The target is the DUF3194 domain-containing protein from Thermocladium.

Target sequence: MVPLGQERPPAEAELSRIIEIASKATADFIVSKVPRDFLEGFNVNIEVMDPQSLLISVDVDVEVTDGDAKSLADEASQYCLNILDSLISMHLRGQLDGRSDSEIIGSIQEESRGSGGSSPKP

Starting minibinder, the first parent: MRYNYIYNPGNPPIPVEPGDYESDEEMLQYIYEKGLEQYADDPEKLEAFREWFEKLLERYEARRQ

In silico complex, binder last:
């Protein structure tokens, strides 16, 4: 019996790029959700424990002076995990090469909504 | 407030407690228990998780040889 969805894992260097993109996108997400004066700090830690099995731990910690830190941390964690899944899928399709990190993130956001939003013209 | 999750490709992530493990065996047992909880109500995802975990376990056992 041939297992369905057996995918070749990313090379370690490409997985490092994926982790960096996800970490920055998650940090940008956190700072976009709360007024600057209310954000005491945050930490986004993504640890690859086994790259060949894609055993990855995501750890998000958010501290705010006012507001719901629990809700924000949960949202940021889910955002990070969704970004990771999209990036790994794109890598397996060869869609990361030759694109900037911003272009990649923009395409993930566009795909998730499916809206007719167009890229800004130069 | 802090959240820690184990990524599982194409499936809902597995919520876990933050912290360090004393051994690979402790880590693997804990992840298995949490994965069973996460996918308890979805037999298709539960089966996929068990298959993924068996491969992960085989990889860790091979490292010990």
């Amino acid at each position: 019996m041939v297992p369905l969805g057996q995918e070749r894992p990313p090379a370690e260097a490409e997985l490092s790029r994926i982790i960096e993109i996800a970490s920055k996108a998650t940090a940008d997400f956190i700072v976009s959700k709360v007024p600057r004066d209310f954000l005491e700090g945050f930490n986004v830690n993504i640890e690859v424990m086994d790259p060949q099995s894609l055993l990855i731990s995501v750890d998000v910690d958010v501290e705010v002076t006012d507001g719901d830190a629990k809700s924000l941390a949960d949202e940021a964690s889910q955002y990070c995990l969704n970004i990771l899944d999209s990036l790994i899928s794109m890598h397996l399709r060869g869609q990361l090469d030759g694109r900037s990190d911003s272009e990649i993130i923009g395409s993930i956001q566009e795909e998730s909504r499916g809206s007719g939003g167009s890229s800004p013209k130069p | 407030m802090r959240y820690n999750y184990i990524y599982n490709p194409g499936n809902p992530p597995i919520p876990v407690e933050p912290g360090d493990y004393e051994s690979d065996e402790e880590m693997l047992q804990y992840i298995y228990e949490k994965g069973l909880e996460q996918y308890a109500d979805d037999p298709e995802k539960l089966e996929a998780f068990r298959e993924w975990f068996e491969k992960l376990l085989e990889r860790y056992e091979a490292r010990r040889q």

All structures and outcomes here are computed rather than measured, so every effect on binding is a prediction.

Candidate 1 is N4F+Q38E. Binder N4, in the strand, hydrogen-bonds to target S57, while binder Q38, in the first helix, has no lasting target contact. Does the pair strengthen binding?

Prediction: No, modelled binding stays about the same, and the parent is kept. F4 lies against target L55 and S57, and the strand slips: binder M1 pairs with target V60 instead of V62. The ring may favor the hydrophobic leucine, with no net benefit.

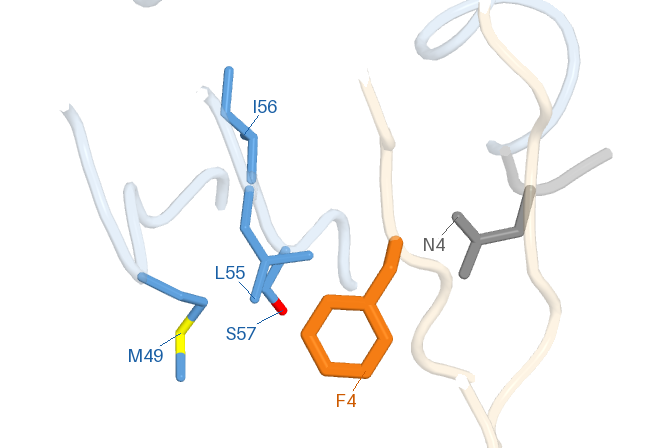
N4F near target L55 and S57, with the old binder overlaid on the new pose, the old side chain gray, the new one orange and target residues blue. The close-ups each come from a single predicted structure, whose polar contacts are dashed; the description keeps to bonds found in a majority of the models.

Candidate 2 is R2H. Binder R2, in the strand, forms a salt bridge with target D59 and touches D61. What is the verdict?

Prediction: Neutral, so the parent stays. H2 hydrogen-bonds to target D59 and still touches both aspartates, which apparently makes up for the salt bridge.

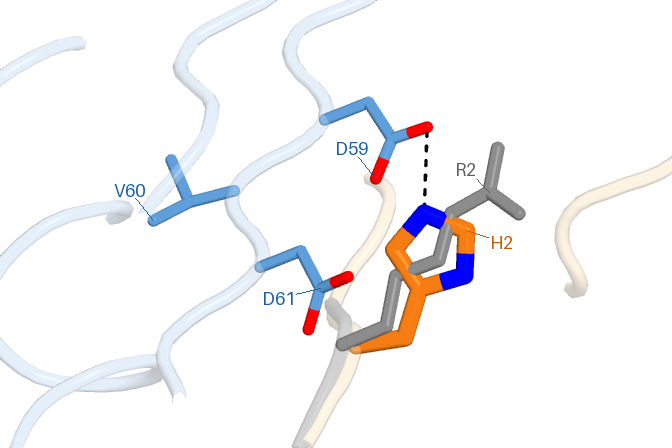
R2H beside target D59, V60 and D61.

Candidate 3 is Y7I+Y60H. Binder loop residue Y7 rests on target I56, L81, L84 and I88 and hydrogen-bonds to D85. Binder Y60, in the second helix, bonds to the backbone of target M49 and touches D50. Does binding go up, go down or stay flat?

Prediction: Down. Expected binding is weaker, and no reliable pose emerges. Smaller side chains may fill these sites poorly, though either substitution could be responsible.

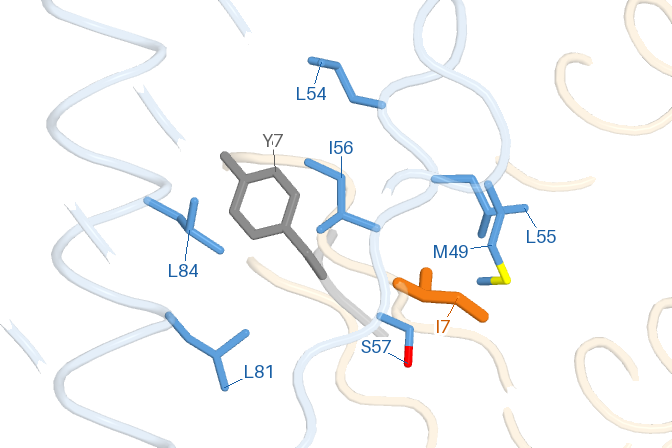
Y7I overlaid on the parent's pose, near target I56, L81 and L84.

Candidate 4 is I6D+P13K. Binder I6, in the strand, contacts target S57, and binder P13, in the loop, contacts target L81. Would this variant lose grip?

Prediction: Yes, its modelled grip loosens greatly, and its placement is uncertain. Both substitutions put charges at nonpolar contact positions, where shedding water is probably costly.

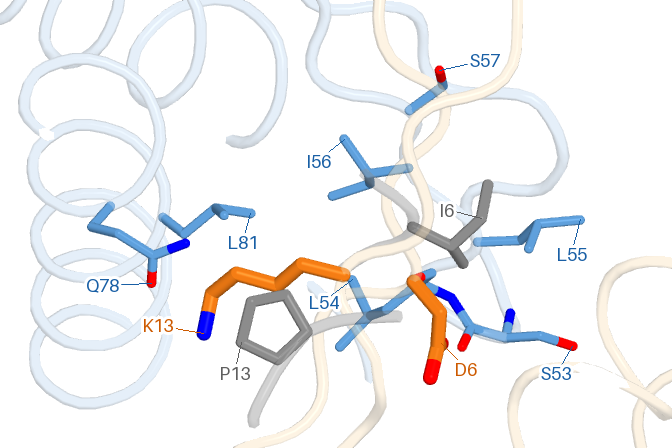
I6D+P13K overlaid on the parent's pose, near target L55, S57 and L81.

Candidate 5 is M1W+R59H. Binder M1 pairs its backbone with target V62, bonds to E63 and touches A69 and K70. Binder R59, in the second helix, forms a salt bridge with target D50 and hydrogen-bonds to Q52 and S53. Do these substitutions strengthen binding?

Prediction: No, computed binding gets weaker, with no dependable pose. Tryptophan may crowd the strand's end, or the shorter, mostly neutral histidine may fail to replace arginine.

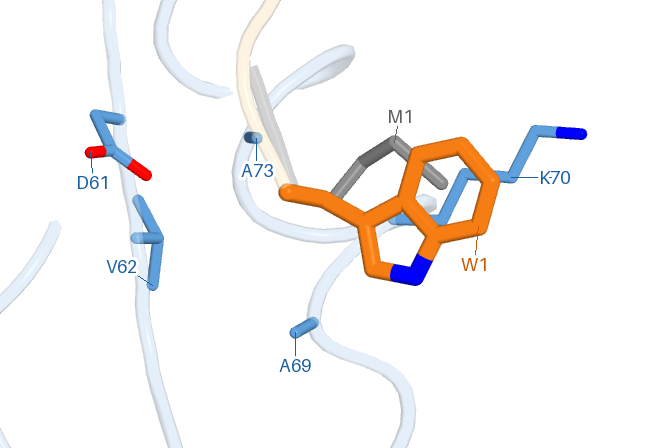
M1W beside target V62, A69 and K70.

Candidate 6 is M1G, which removes that same methionine side chain from beside target A69 and K70. What is the verdict?

Prediction: Beneficial, and this becomes the parent. G1 keeps the backbone pairing with target V62, and binder N4 gains a hydrogen bond to the backbone of target V58. Pairing seems to matter more here than side-chain packing, and glycine may let the strand settle.

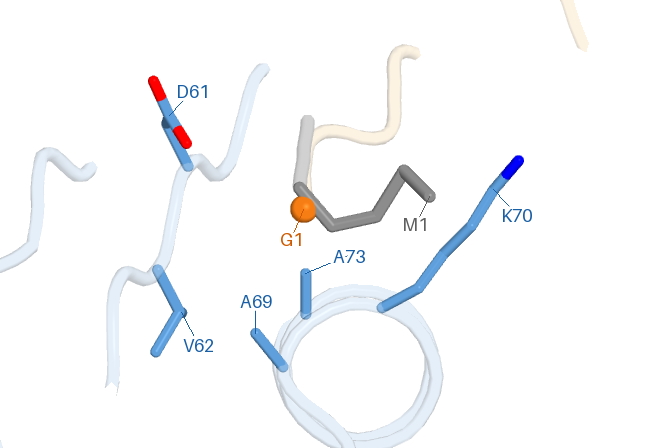
M1G beside target V62, A69 and K70.

Candidate 7 is N4M+P13I. Binder N4 bonds to target S57 and V58 and touches D59, while binder P13 meets target L81. Is binding up, down or flat?

Prediction: Down, in the model. I13 still meets target L81, but M4 lies against target L55 and S57. The strand slips as it does with N4F+Q38E, and binder R2 loses its salt bridge. A long hydrophobic side chain at position 4 may encourage this alternative pairing.

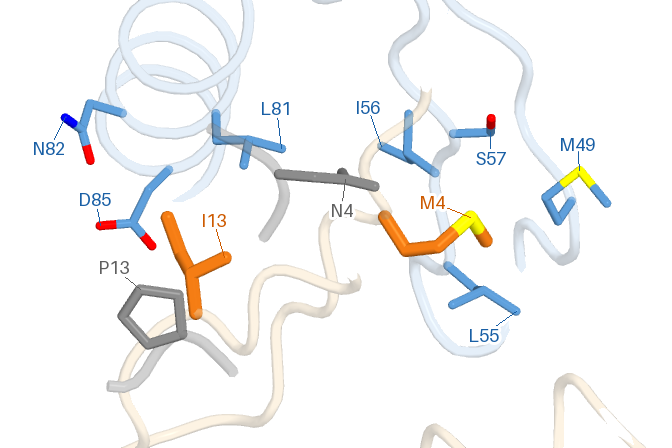
N4M+P13I near target L55, S57 and L81, with the old binder overlaid on the new pose.

Candidate 8 is Y5L. Binder Y5, in the strand, pairs with target V58, lies against S77 and L81, and hydrogen-bonds to D74 and Q78. Would leucine loosen the grip?

Prediction: Yes, the expected grip is far looser. L5 still touches target L81 but pairs with I56, and the backbone bonds to target V60 and V62 disappear. Tyrosine's ring and hydroxyl likely hold the strand in register.

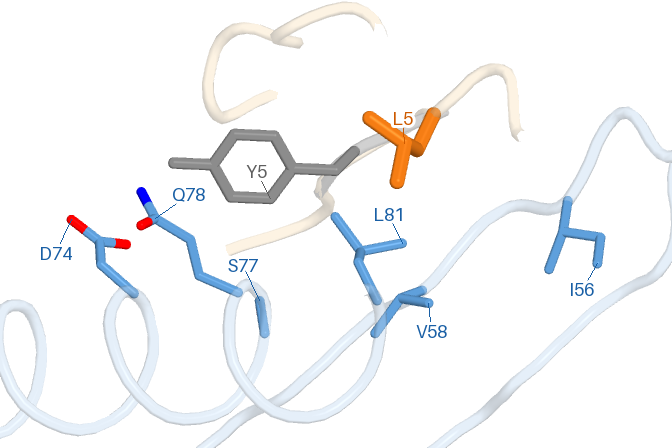
Y5L among target V58, D74, Q78 and L81.

Candidate 9 is N4T+I6R. Binder N4 bonds to target S57 and V58, and binder I6 leans on that same serine. Does this pair improve binding?

Prediction: No, predicted binding is much weaker, and no trustworthy pose results. As in candidate 4, position 6 receives a charge, suggesting that neither sign suits it, although neither candidate isolates that change.

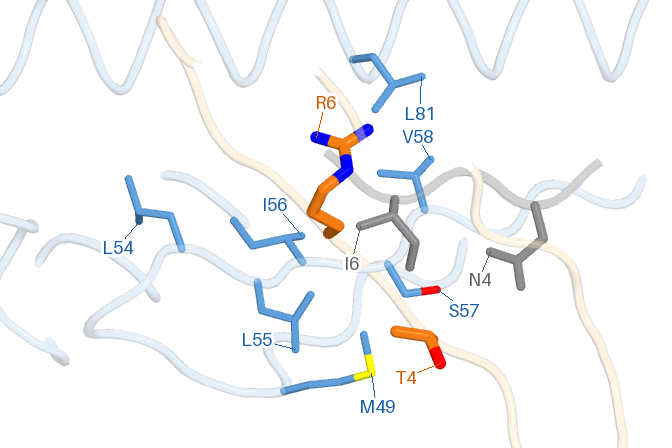
N4T+I6R overlaid on the parent's pose, near target L55, S57 and V58.

Candidate 10 is N8A. Binder N8 sits in the loop without any consistent target contact. What is the verdict?

Prediction: Strongly detrimental. A8 only grazes target L54, while binder Y3 loses contact with target D74 and binder N4 with target V58 and D59. The contacts at position 8 do not explain this; asparagine may support the loop's shape.

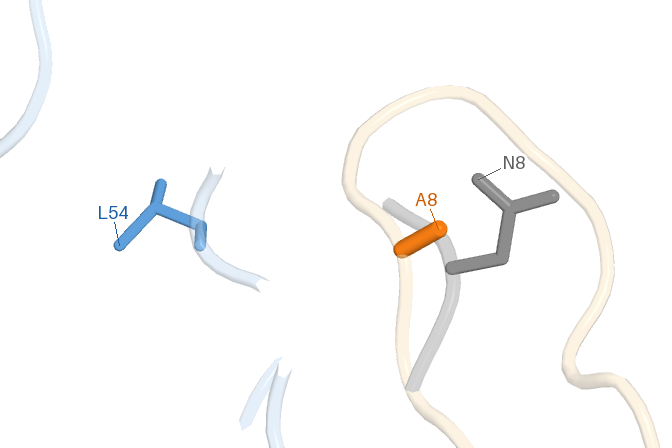
N8A near target L54.

Candidate 11 is Y3A+N4K. Binder Y3, in the strand, pairs with target V60 and touches K70, A73 and D74. Binder N4 contacts target S57, V58 and D59. Up, down or flat for binding?

Prediction: Up. Modelled binding improves, making this the parent. A3 keeps the pairing and the contacts with target A73 and D74, K4 lies against target D59, and binder Y5 now rests on target D74. Alanine may make room for Y5, and lysine may suit the acidic surface, but their contributions cannot be separated.

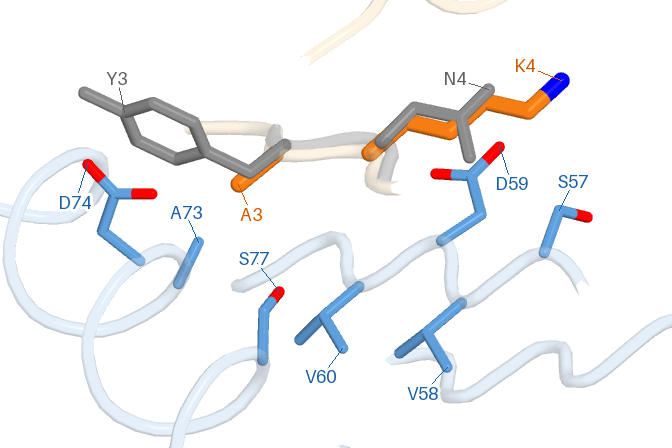
Y3A+N4K beside target D59, V60, A73 and D74.

Candidate 12 is K4V+W52F. Binder K4 touches target D59. Binder W52, in the second helix, covers target L55 and hydrogen-bonds to the backbone of S53. Would the variant lose its hold?

Prediction: Yes, its computed hold weakens sharply. V4 still touches target D59 and F52 still meets target L55, but the positive charge and the tryptophan's hydrogen bond are gone. Binder Y60 also loses its bond to target M49. Either substitution could account for the drop.

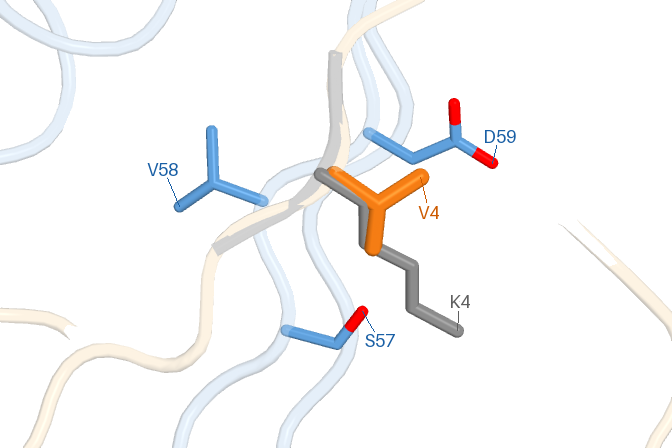
K4V beside target S57, V58 and D59.

Candidate 13 is Y7M+R63K. Binder Y7 contacts target L54, I56, L81 and I88 and bonds to D85. Binder R63, in the second helix, forms a salt bridge with target D50. Does binding strengthen?

Prediction: No, expected binding is about the same, and the parent stays. M7 fits against target I56, L81, L84 and I88, K63 keeps the salt bridge, and the backbone of binder G10 bonds to target D85. Flexible methionine seems an adequate filler for this hydrophobic patch.

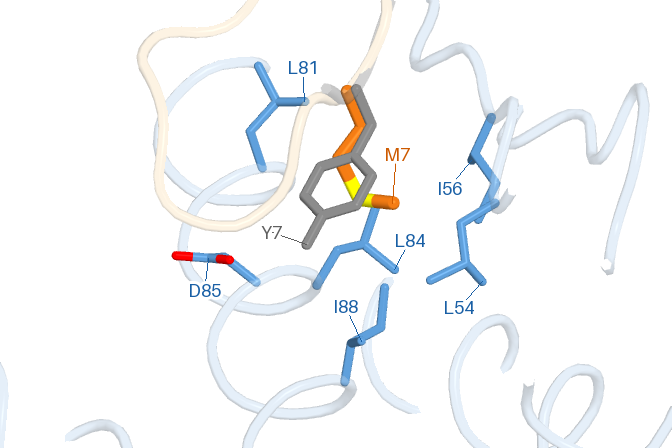
Y7M among target I56, L81, L84, D85 and I88.

Candidate 14 is R2Y+Y7F. Binder R2 forms a salt bridge with target D59, and binder Y7 bonds to target D85 from the hydrophobic patch. What is the verdict?

Prediction: Detrimental. Y2 hydrogen-bonds to target D59, and F7 fills the patch without bonding to target D85. Candidates 2 and 13 tolerate losing the salt bridge and the hydroxyl separately, so the cause is unclear; the combined loss or the fit of the new rings may matter.

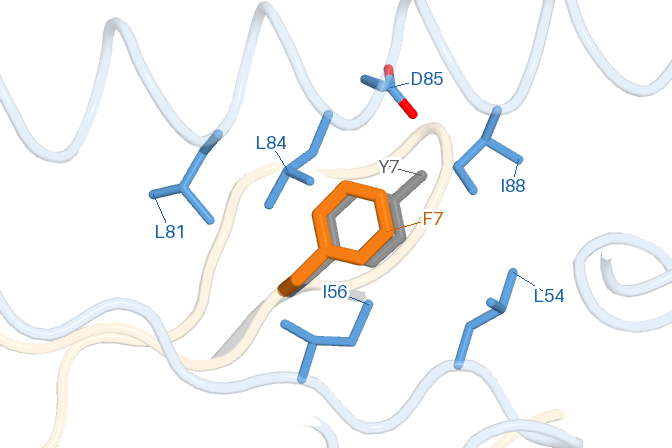
Y7F among target I56, L81, D85 and I88.

Candidate 15 is A3Y+W52F. Binder A3 touches target A73 and D74, while binder W52 bonds to target S53 and covers L55. Is binding up, down or flat?

Prediction: Down, by a large computed margin. Y3 regains contact with target K70, but binder Y5 no longer rests on target D74. F52 touches target S53 and L55 without a hydrogen bond. Both W52F candidates fare very poorly, implicating tryptophan's ring NH, though each carries another substitution.

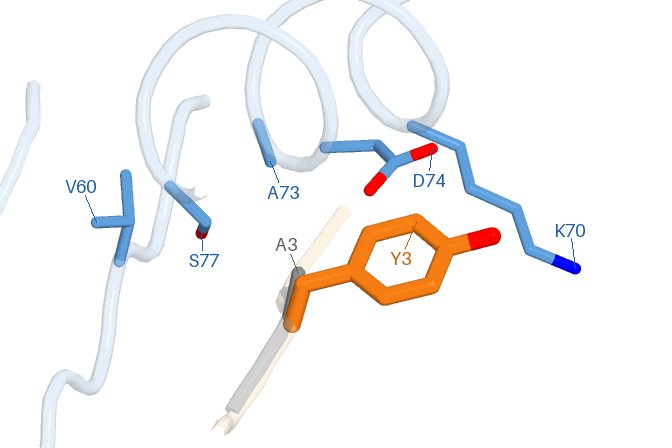
A3Y beside target K70, A73 and D74.

Candidate 16 is Y60F. Binder Y60 hydrogen-bonds to the backbone of target M49 and touches D50. Would removing its hydroxyl cost grip?

Prediction: No, the modelled grip is about the same, and the parent is kept. F60 settles against target L55, while binder R59 and R63 press closer to target D50. This packing may offset the missing bond.

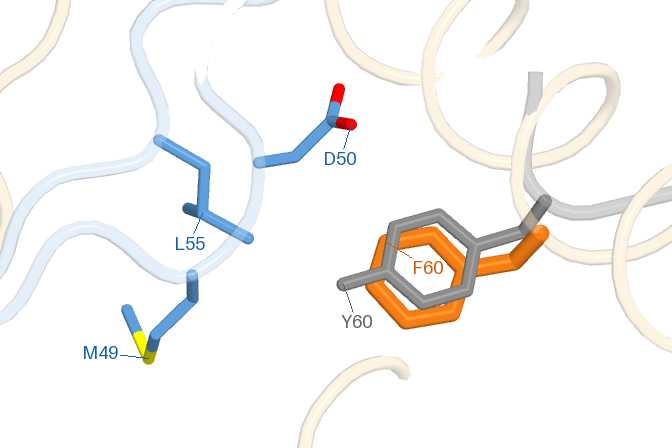
Y60F near target M49, D50 and L55.

Candidate 17 is P15K+K55R. Neither binder P15, in the loop, nor binder K55, in the second helix, keeps contact with the target. Does the pair strengthen binding?

Prediction: Yes, predicted binding strengthens, and this becomes the parent. K15 forms a salt bridge with target D74, and binder M27 gains contact with target M49. R55 has no regular target partner, so the new charge pair is a plausible cause, though it is not tested alone.

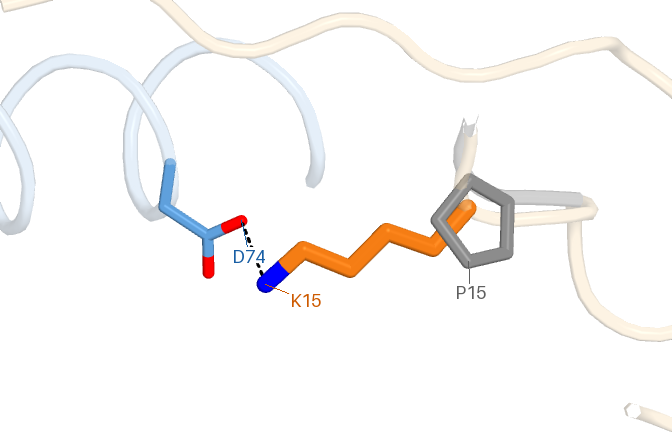
P15K near target D74.

Candidate 18 is A48R. Binder A48, in the second helix, has no persistent target contact. What is the verdict?

Prediction: Beneficial, and the substitution is kept. R48 has no persistent contact either, so the interface does not explain the gain. Added positive charge might complement this acidic target.

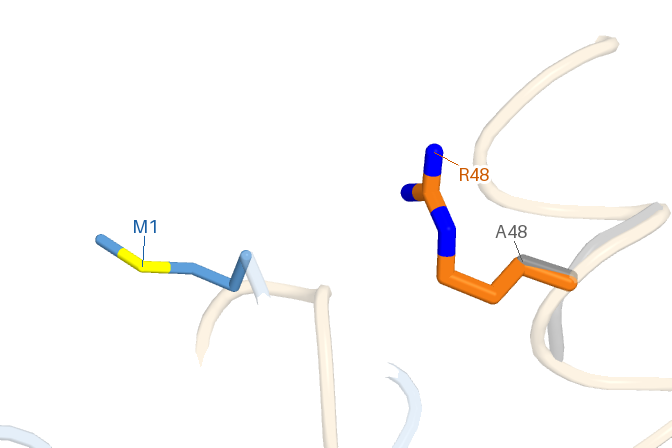
A48R with target M1.

The best design overall is candidate 18, which carries M1G+Y3A+N4K+P15K+A48R+K55R and is predicted to bind far better than the starting minibinder.

Final sequence: GRAKYIYNPGNPPIKVEPGDYESDEEMLQYIYEKGLEQYADDPEKLERFREWFERLLERYEARRQ

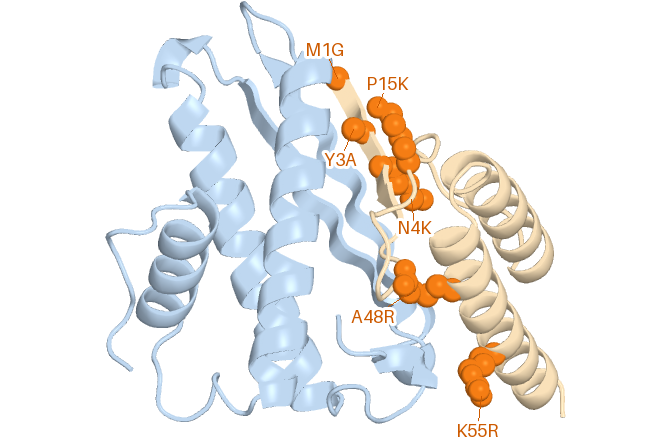
The final complex, with the target pale blue, the binder pale orange and side chains that differ from the start as orange spheres.

The predictions favor a binder whose backbone at positions 1, 3, 5 and 7 pairs with target V62, V60, V58 and I56. Along that stretch they favor small residues at 1 and 3, arginine or histidine at 2 and lysine at 4 beside target D59, tyrosine at 5 and isoleucine at 6. Position 7 suits tyrosine, or apparently methionine, against the hydrophobic patch. The loop does best with N8 retained and K15 reaching target D74.

In the binder's second helix, they favor W52 against target S53 and L55, an aromatic ring at 60, positive side chains at 59 and 63 for target D50, and arginine at 48. They argue against leucine at 5 and alanine at 8 and, less certainly because the substitutions come in pairs, against long hydrophobic residues at 4, charges at 6 and phenylalanine at 52.